# Substitutions in a minibinder against a RibD C-terminal domain protein

The surface covered by the binder ran from a largely hydrophobic floor of β-strands, across adjoining loops, to helices that mixed aliphatic and charged side chains. It belonged to the riboflavin biosynthesis protein RibD C-terminal domain protein from Verrucomicrobiota. All structures and binding changes described here were computational predictions, and none was checked by experiment.

Target sequence: MLTLIAAQTLDGFIARQNQPGTDFCSDADAAFLRSALKDFDSLVMGRKTYDTLRDRIQNSDTTRYLRKIVTRDPASHAADTKPDLVEFTSAPPDEILAELAKRGRNKTALLGGGEIYTRFLSAGLVDELWITIEPLLFGAGTPLLSQPLELQFKLHSSAPLGKNALLLKYLPQK

Starting binder sequence: SKSWKDVTDDELMDMSGEELLELYKQYAEDNGDMAGYKNFAKAKKEGNLQMYFQATLLFFFELEERQR

A model of the two together, with the target as the first chain:
């Protein structure tokens, strides 16, 4: 089971365009999701997301999650590799999930970025969307998807998250 | 101000992003993770919403593990 977890603005951006600024509208909305994160036994992310989160990931010693980093060159990350904790792969999405399942890792969170979201969505491998809508408008920036993709989902639930955000959960539509 | 060692879920849910950033700084100082704090603060300042959100998720998971 693969769950895509993302946060975006009201107008659909996951990051502001390259310009200086202060983001005073970001509250601690993710606190609501911390207990749900316990239900996952693996995380999948792209190399750029890993690079930004590297210190947090490398300083974590919990074995609850296997962190899989998708990269074109896994061998170049040998120094960061920790078996059963932090692993790097160039395998395609279906092979990544099949390997995780063989290792007993059946509940995977997909953390992005946009290229990784797009690859797993286009492969038809995403079973749930958890989209947090933050109370922000950027007007321009990085969209959720890196390439055009037309998919339909059905609303499973919606709930407030913190004070001003909304968590939307969607399931695939056949 | 609240310590990361005894902050409750209800208190976390009421925090602003600035209060969370200060809590994270306190945690990072006590646990030797100031590089992680700097990355978190940078994501917030640059408007990297997805990265700020994911760093926050991972921080809250670590917080729960260390309060035990």
């Amino acid at each position: 089971m693969l769950t895509l977890i993302a946060a975006q603005t009201l107008d659909g951006f996951i990051a502001r365009q390259n310009q200086p600024g202060t983001d005073f509208c970001s509250d601690a909305d993710a606190a609501f999701l911390r207990s749900a994160l316990k239900d996952f036994d693996s995380l999948v992310m792209g190399r750029k997301t890993y690079d930004t989160l590297r210190d947090r990931i490398q300083n974590s010693d919990t074995t609850r999650y296997l962190r899989k980093i998708v990269t074109r060159d896994p061998a170049s990350h040998a120094a960061d590799t920790k078996p059963d904790l932090v692993e790097f792969t160039s395998a395609p999405p279906d092979e990544i999930l099949a390997e995780l399942a063989k290792r007993g890792r059946n509940k995977t969170a997909l953390l992005g970025g946009g290229e990784i979201y797009t690859r797993f969505l286009s492969a038809g491998l995403v079973d749930e969307l958890w989209i947090t809508i933050e109370p922000l408008l950027f007007g321009a920036g990085t969209p959720l998807l890196s390439q055009p993709l037309e998919l339909q989902f059905k609303l499973h639930s919606s709930a407030p998250l913190g004070k001003n955000a909304l968590l939307l959960k969607y399931l695939p539509q056949k | 101000s609240k310590s990361w060692k005894d902050v409750t879920d209800d208190e976390l849910m009421d925090m602003s992003g600035e209060e969370l950033l200060e809590l994270y700084k306190q945690y990072a100082e006590d646990n030797g993770d100031m590089a992680g704090y700097k990355n978190f603060a940078k994501a917030k300042k640059e408007g990297n919403l997805q990265m700020y959100f994911q760093a926050t998720l991972l921080f809250f998971f670590e917080l729960e593990e260390r309060q035990r």

The 68-residue binder made most of its contacts through helix 4. Each mutant was built on the running best, initially the starting design, and compared with it. All substitutions were in the binder.

## Helix 3, helix 4 and the connecting loop

Mutant 1 combined Asp33Gln, Ala35Asn, Leu49Gln and Met51Gln. In helix 3, Asp33 had formed a salt bridge with target Arg56, and Ala35 had rested against target Asp55. In helix 4, Leu49 had covered target Ala7, Gln8, Thr9 and Glu134, and Met51 had met target Thr49, Thr52 and Leu53. Predicted affinity was far lower, and the binder could not be placed reliably. Burying polar amides and losing the salt bridge may both have contributed.

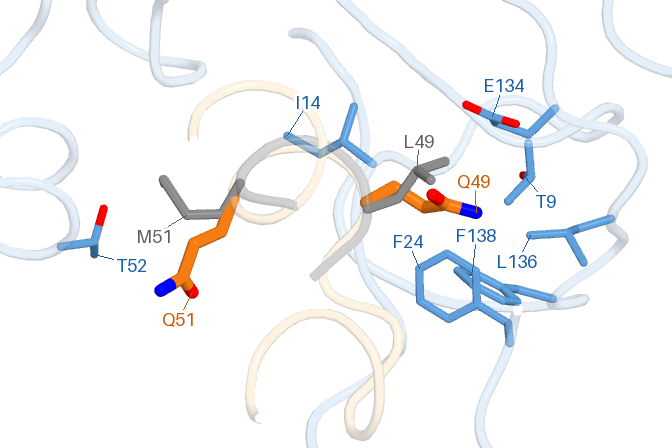
Leu49Gln and Met51Gln, with old side chains in gray, new ones in orange and target residues, including Thr9, Ile14, Thr52 and Glu134, in blue. Only one of the repeated predictions is pictured each time, with dashes for its possible hydrogen bonds; only those that persist from model to model count as bonds in the text.

Mutant 2 carried Asp14Trp and Gly47Asn. Asp14, in helix 1, had only grazed target Lys163, while the loop residue Gly47 had shared a backbone hydrogen bond with target Arg16. The pair scored far below the starting design and yielded no dependable binding mode. The loop may need a conformation that glycine adopts easily, although the bulky tryptophan could also have been responsible.

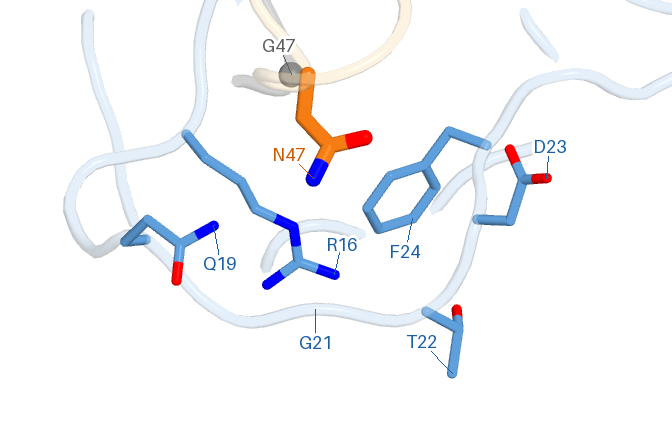
Gly47Asn beside target Arg16, Gln19, Asp23 and Phe24.

Mutant 3 introduced Lys44Met, Gln54Leu, Thr56Leu and Glu62Asp. Lys44, in helix 3, had brushed target Asp23, Phe24 and Ser26. Along helix 4, Gln54 had lain against target Leu111 and hydrogen-bonded to its backbone, Thr56 had touched target Ala30, and Glu62 had hydrogen-bonded to target Ser60. The modelled interface improved, and this mutant became the running best.

Leu54 stayed against target Leu111 without the hydrogen bond, Leu56 reached target Leu33, and Asp62 formed a salt bridge with target Arg56. Met44 remained peripheral, while binder Val7 gained a backbone hydrogen bond to target Arg34 and binder Asp9 and Leu12 settled against target Ala30. Pairing leucines with leucines plausibly helped, but no substitution could be credited alone.

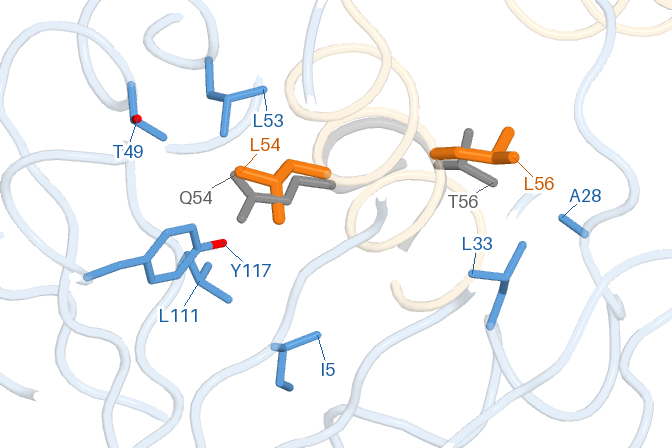
Gln54Leu and Thr56Leu among target Ile5, Leu33, Leu53 and Leu111.

## The middle of helix 4 and its surroundings

Mutant 4 paired Met15Tyr with Leu57Val. Met15, in a loop, had made marginal contact with target Cys25, and Leu57 had spanned target Leu33 and Leu37. The combination was predicted to be severely damaging. Tyr15 found no stable partner, and Val57 retained only target Leu37. Valine is shorter than leucine and less suited to a helix, which probably weakened this hydrophobic patch.

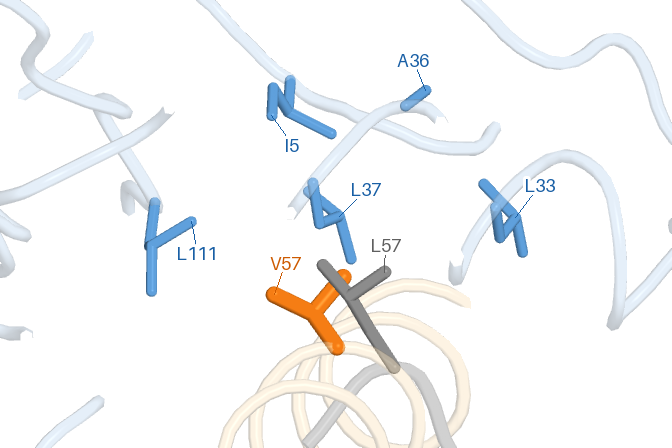
Leu57Val facing target Leu33, Ala36 and Leu37.

In mutant 5, Ala35Gly accompanied Leu58Val. Ala35 had met target Asp55 through both packing and a backbone hydrogen bond, and Leu58 had leaned on target Leu53 and Arg56. Predicted affinity was lower. Gly35 kept only the hydrogen bond, and Val58 no longer reached target Leu53, so lost packing at either site could explain the decline.

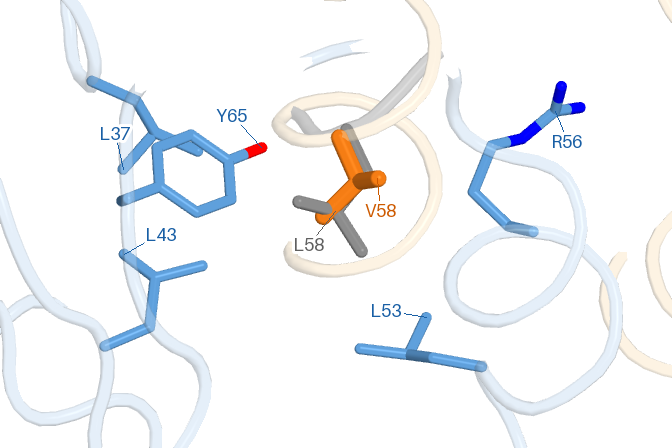
Leu58Val with target Leu37, Leu53, Arg56 and Tyr65.

Mutant 6 comprised Asp14Asn, Glu46Arg, Leu54Phe and Phe60Val. Asp14 had sat loosely by target Lys163, as had Glu46 by target Arg16 and Pro20. Leu54 had contacted target Leu111, and Phe60 had covered target Ala30, Leu33 and Arg34. The mutant scored far below the running best, and its position on the target was uncertain. Crowding at position 54 and a gap at position 60 were possible causes.

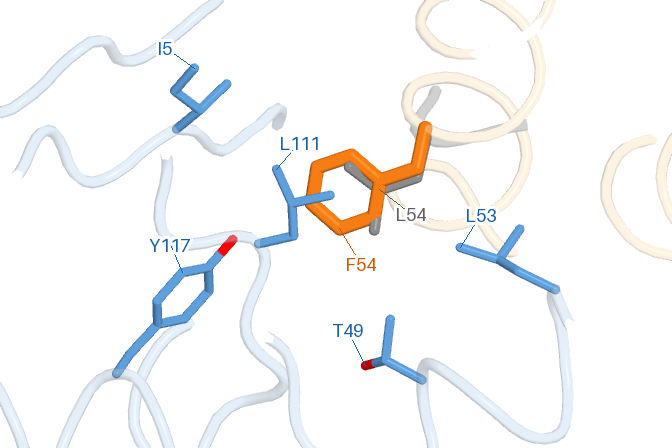
Leu54Phe near target Ile5, Leu53, Leu111 and Tyr117.

Mutant 7 contained Met44Val, Phe53Tyr, Leu54Ile and Glu65His. Met44 had skimmed target Asp23 and Phe24, and Phe53 had sat on the target strands at Ile5, Ala6, Ala7 and Thr132. Leu54 had adjoined target Leu111, and Glu65 had formed a salt bridge with target Arg64. The modelled interface deteriorated sharply.

Tyr53 hydrogen-bonded to target Thr132 but left target Ile5, Ile54 added target Thr49 and Leu53, and Val44 stayed marginal. His65 lost the salt bridge. That loss, or the cost of burying a hydroxyl, may have outweighed the added contacts.

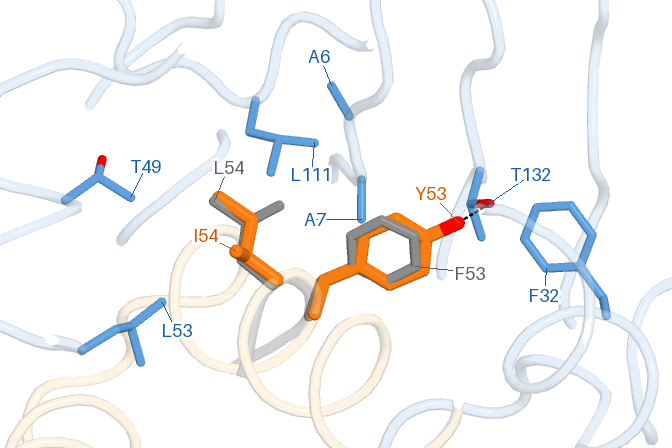
Phe53Tyr and Leu54Ile with target Ala7, Leu53, Leu111 and Thr132.

Mutant 8 joined Phe53Ala, at the same strand-facing position, to Leu63Lys, where the leucine had scarcely reached target Arg34. Predicted affinity was much lower, and no well-defined complex emerged. Because Leu63 was peripheral, the cavity left by the aromatic ring was the likelier cause.

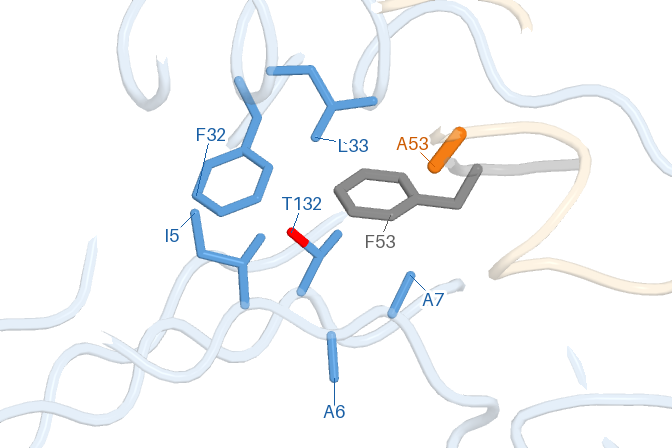
Phe53Ala over target Ile5, Ala6, Ala7 and Thr132.

Mutant 9 carried Gly47Trp and Leu57Tyr, replacing the glycine bonded to the backbone of target Arg16 and the leucine against target Leu33 and Leu37. It was predicted to be highly damaging, and its placement was unresolved. Either ring may have been too large for its site. Together with mutants 2 and 4, this suggested narrow preferences at these positions, although neither was changed alone.

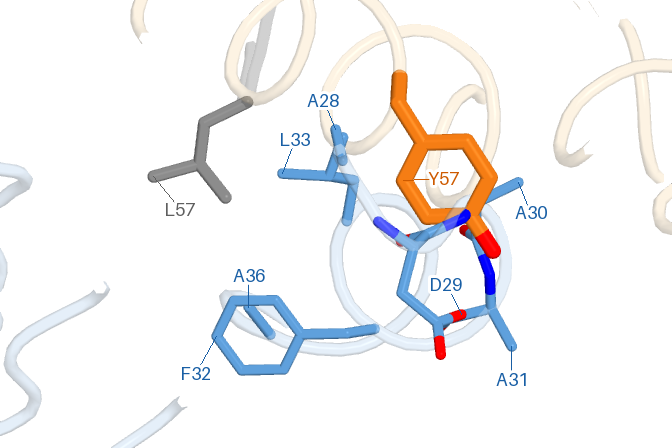
Leu57Tyr, superimposed on the pose of the running best, near target Ala30, Phe32, Leu33 and Ala36.

## Contacts with the flanking target helices

Mutant 10 made the single substitution Ala35Leu, at the helix 3 residue that touched and hydrogen-bonded to target Asp55. It scored below the running best. Leu35 still touched the aspartate but lost the backbone hydrogen bond, and the contacts that binder Val7, Asp9 and Leu12 had gained in mutant 3 disappeared. The larger side chain probably shifted the binder. Alanine seemed to offer packing that glycine lacked, without the bulk of leucine.

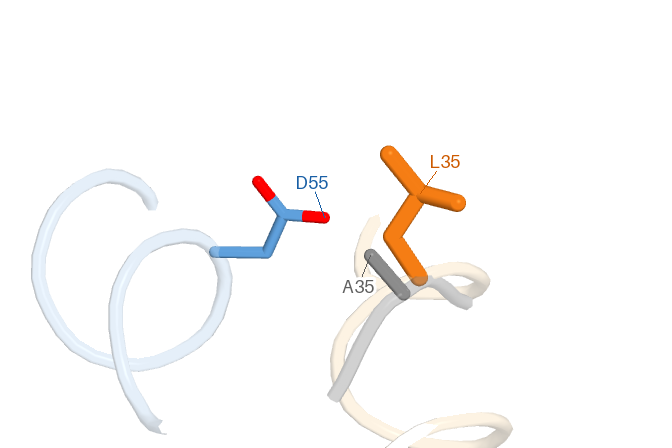
Ala35Leu next to target Asp55.

Mutant 11 combined Leu12Trp, Phe53Gln, Leu58Phe and Leu63Asp. Leu12 had touched target Ala30, Phe53 had occupied the strand floor, Leu58 had met target Leu53 and Arg56, and Leu63 had grazed target Arg34. Predicted affinity was far lower, with no trustworthy arrangement of the two chains. A polar amide on the hydrophobic floor was a plausible cause, as was added bulk at positions 12 and 58.

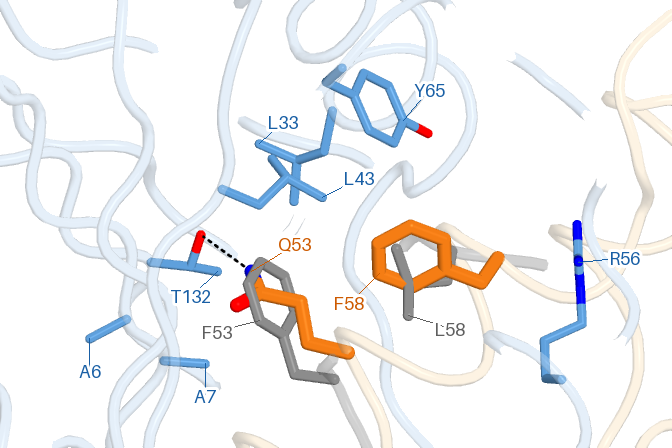
Leu58Phe and Phe53Gln among target Ala7, Leu33, Arg56, Tyr65 and Thr132.

Mutant 12 introduced only Met13Asp, in helix 1, where the methionine had rested against target Gly162. The substitution was predicted to be advantageous and was carried forward. Asp13 lay against target Asp29 and hydrogen-bonded to the backbone of target Ala30. That alanine begins a helix, where free backbone NH groups suit a carboxylate, so a capping interaction may have outweighed the nearby negative charge.

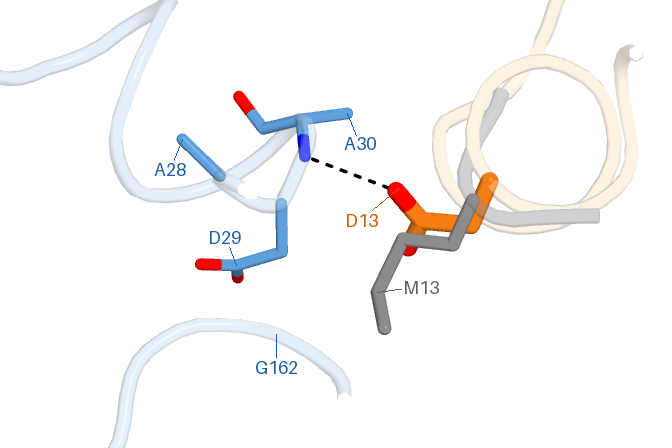
Met13Asp with target Ala28, Asp29, Ala30 and Gly162.

Mutant 13 consisted of Phe60Leu, replacing the ring that had covered target Ala30, Leu33 and Arg34. The modelled interface deteriorated. Leu60 reached the same residues, so its own partners did not explain the result. However, binder Asp9, Leu12 and Asp13 lost interactions with target Ala30, suggesting that the ring helped to seat helix 1.

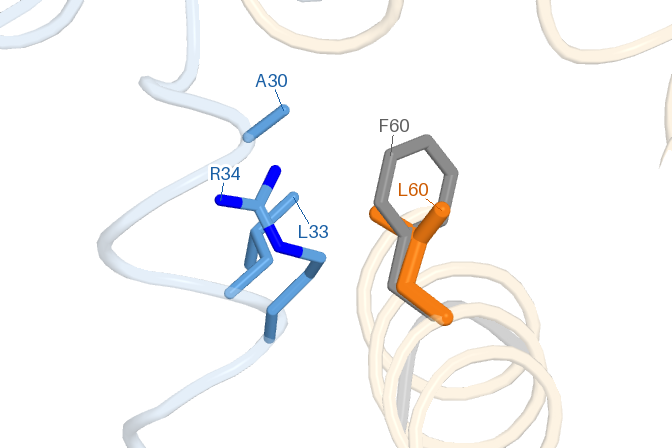
Phe60Leu against target Ala30, Leu33 and Arg34.

## The ends of helix 4

Mutant 14 paired Tyr52Phe with Gln67Lys. Tyr52 had lain along target Phe24, Cys25 and Ser26, and Gln67 had hydrogen-bonded to target Arg34. The mutant scored far below the running best. Phe52 lost target Cys25, Lys67 had no lasting contact, and helix 1 exchanged interactions with target Ala30 for others with target Ala31 and Arg34. The missing hydroxyl, or repulsion between lysine and arginine, might have driven this rearrangement.

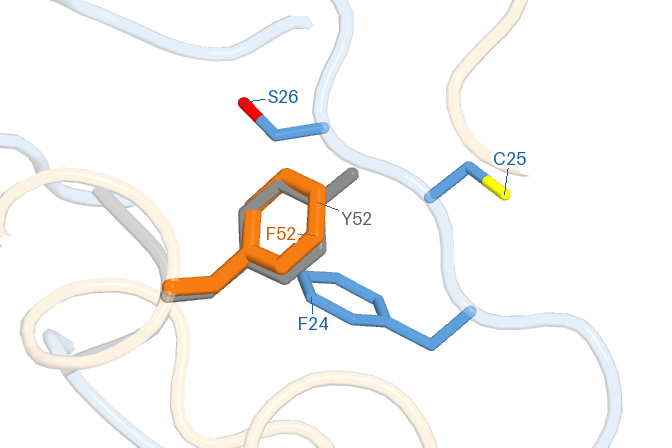
Tyr52Phe alongside target Phe24, Cys25 and Ser26.

Mutant 15 combined Leu49Ile and Ala55Phe. Leu49 had contacted target Ala7, Gln8, Thr9, Phe24 and Glu134 and shared a backbone hydrogen bond with target Ile14, while Ala55 had hardly reached target Leu53. Predicted affinity was higher, and both substitutions were kept.

Ile49 preserved the hydrogen bond and traded target Glu134 for packing against target Ile14 and Phe138. Phe55 covered target Thr52 and Leu53, and binder Lys45 and Asn48 gained contacts with target Arg16 and Ala15, respectively. Better hydrophobic filling at either substituted site probably accounted for the gain.

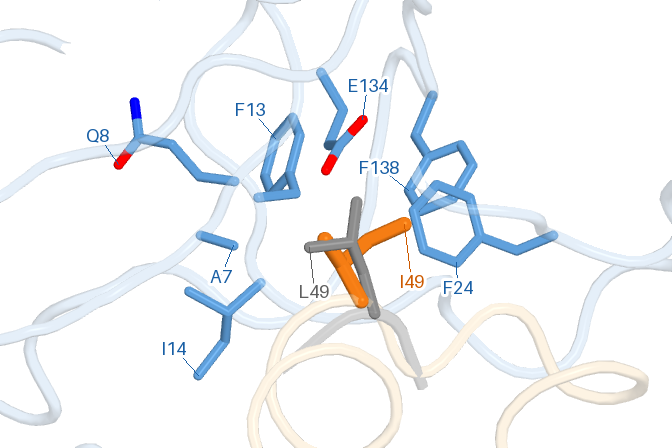
Leu49Ile among target Ala7, Ile14, Phe24, Glu134 and Phe138.

## The whole interface

Mutant 15 was the best design overall and scored far above the starting design. It carried Met13Asp, Lys44Met, Leu49Ile, Gln54Leu, Ala55Phe, Thr56Leu and Glu62Asp, and its interface was predicted with confidence.

Final binder sequence: SKSWKDVTDDELDDMSGEELLELYKQYAEDNGDMAGYKNFAKAMKEGNIQMYFLFLLLFFFDLEERQR

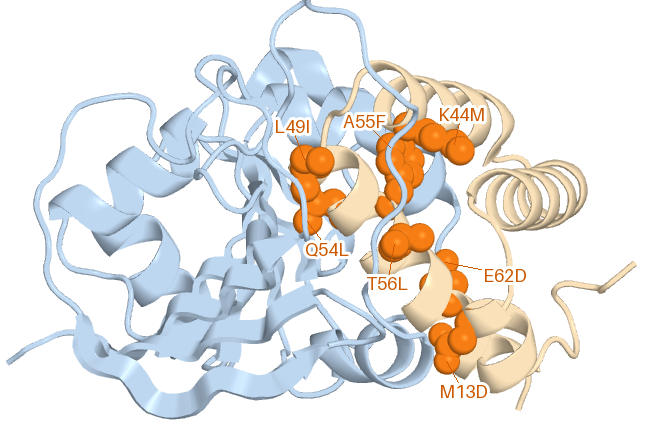
The final complex, with the target in pale blue, the binder in pale orange and side chains that differ from the start as orange spheres.

The predictions favored a closely fitted hydrophobic helix 4. On the binder, this meant isoleucine at position 49 and phenylalanine at 53 over the target strands, leucines at 54, 56, 57 and 58 against target leucines, and aromatic rings at 52, 55 and 60. Polar anchors complemented this core: binder Asp13 at the start of a target helix, Gly47 against the backbone of target Arg16, the unvaried Gln50 bonded to the strand floor, and Asp33 and Asp62 paired with target Arg56.

Single substitutions supported only aspartate over methionine at 13, alanine over leucine at 35 and phenylalanine over leucine at 60, so the other preferences were less certain. With that reservation, the predictions argued against polar replacements at 49, 51 and 53, shortening Leu57 or Leu58, aromatic bulk at 54, 57 or 58, any side chain at 47, and giving up the polar contacts with target Arg34 and Arg64.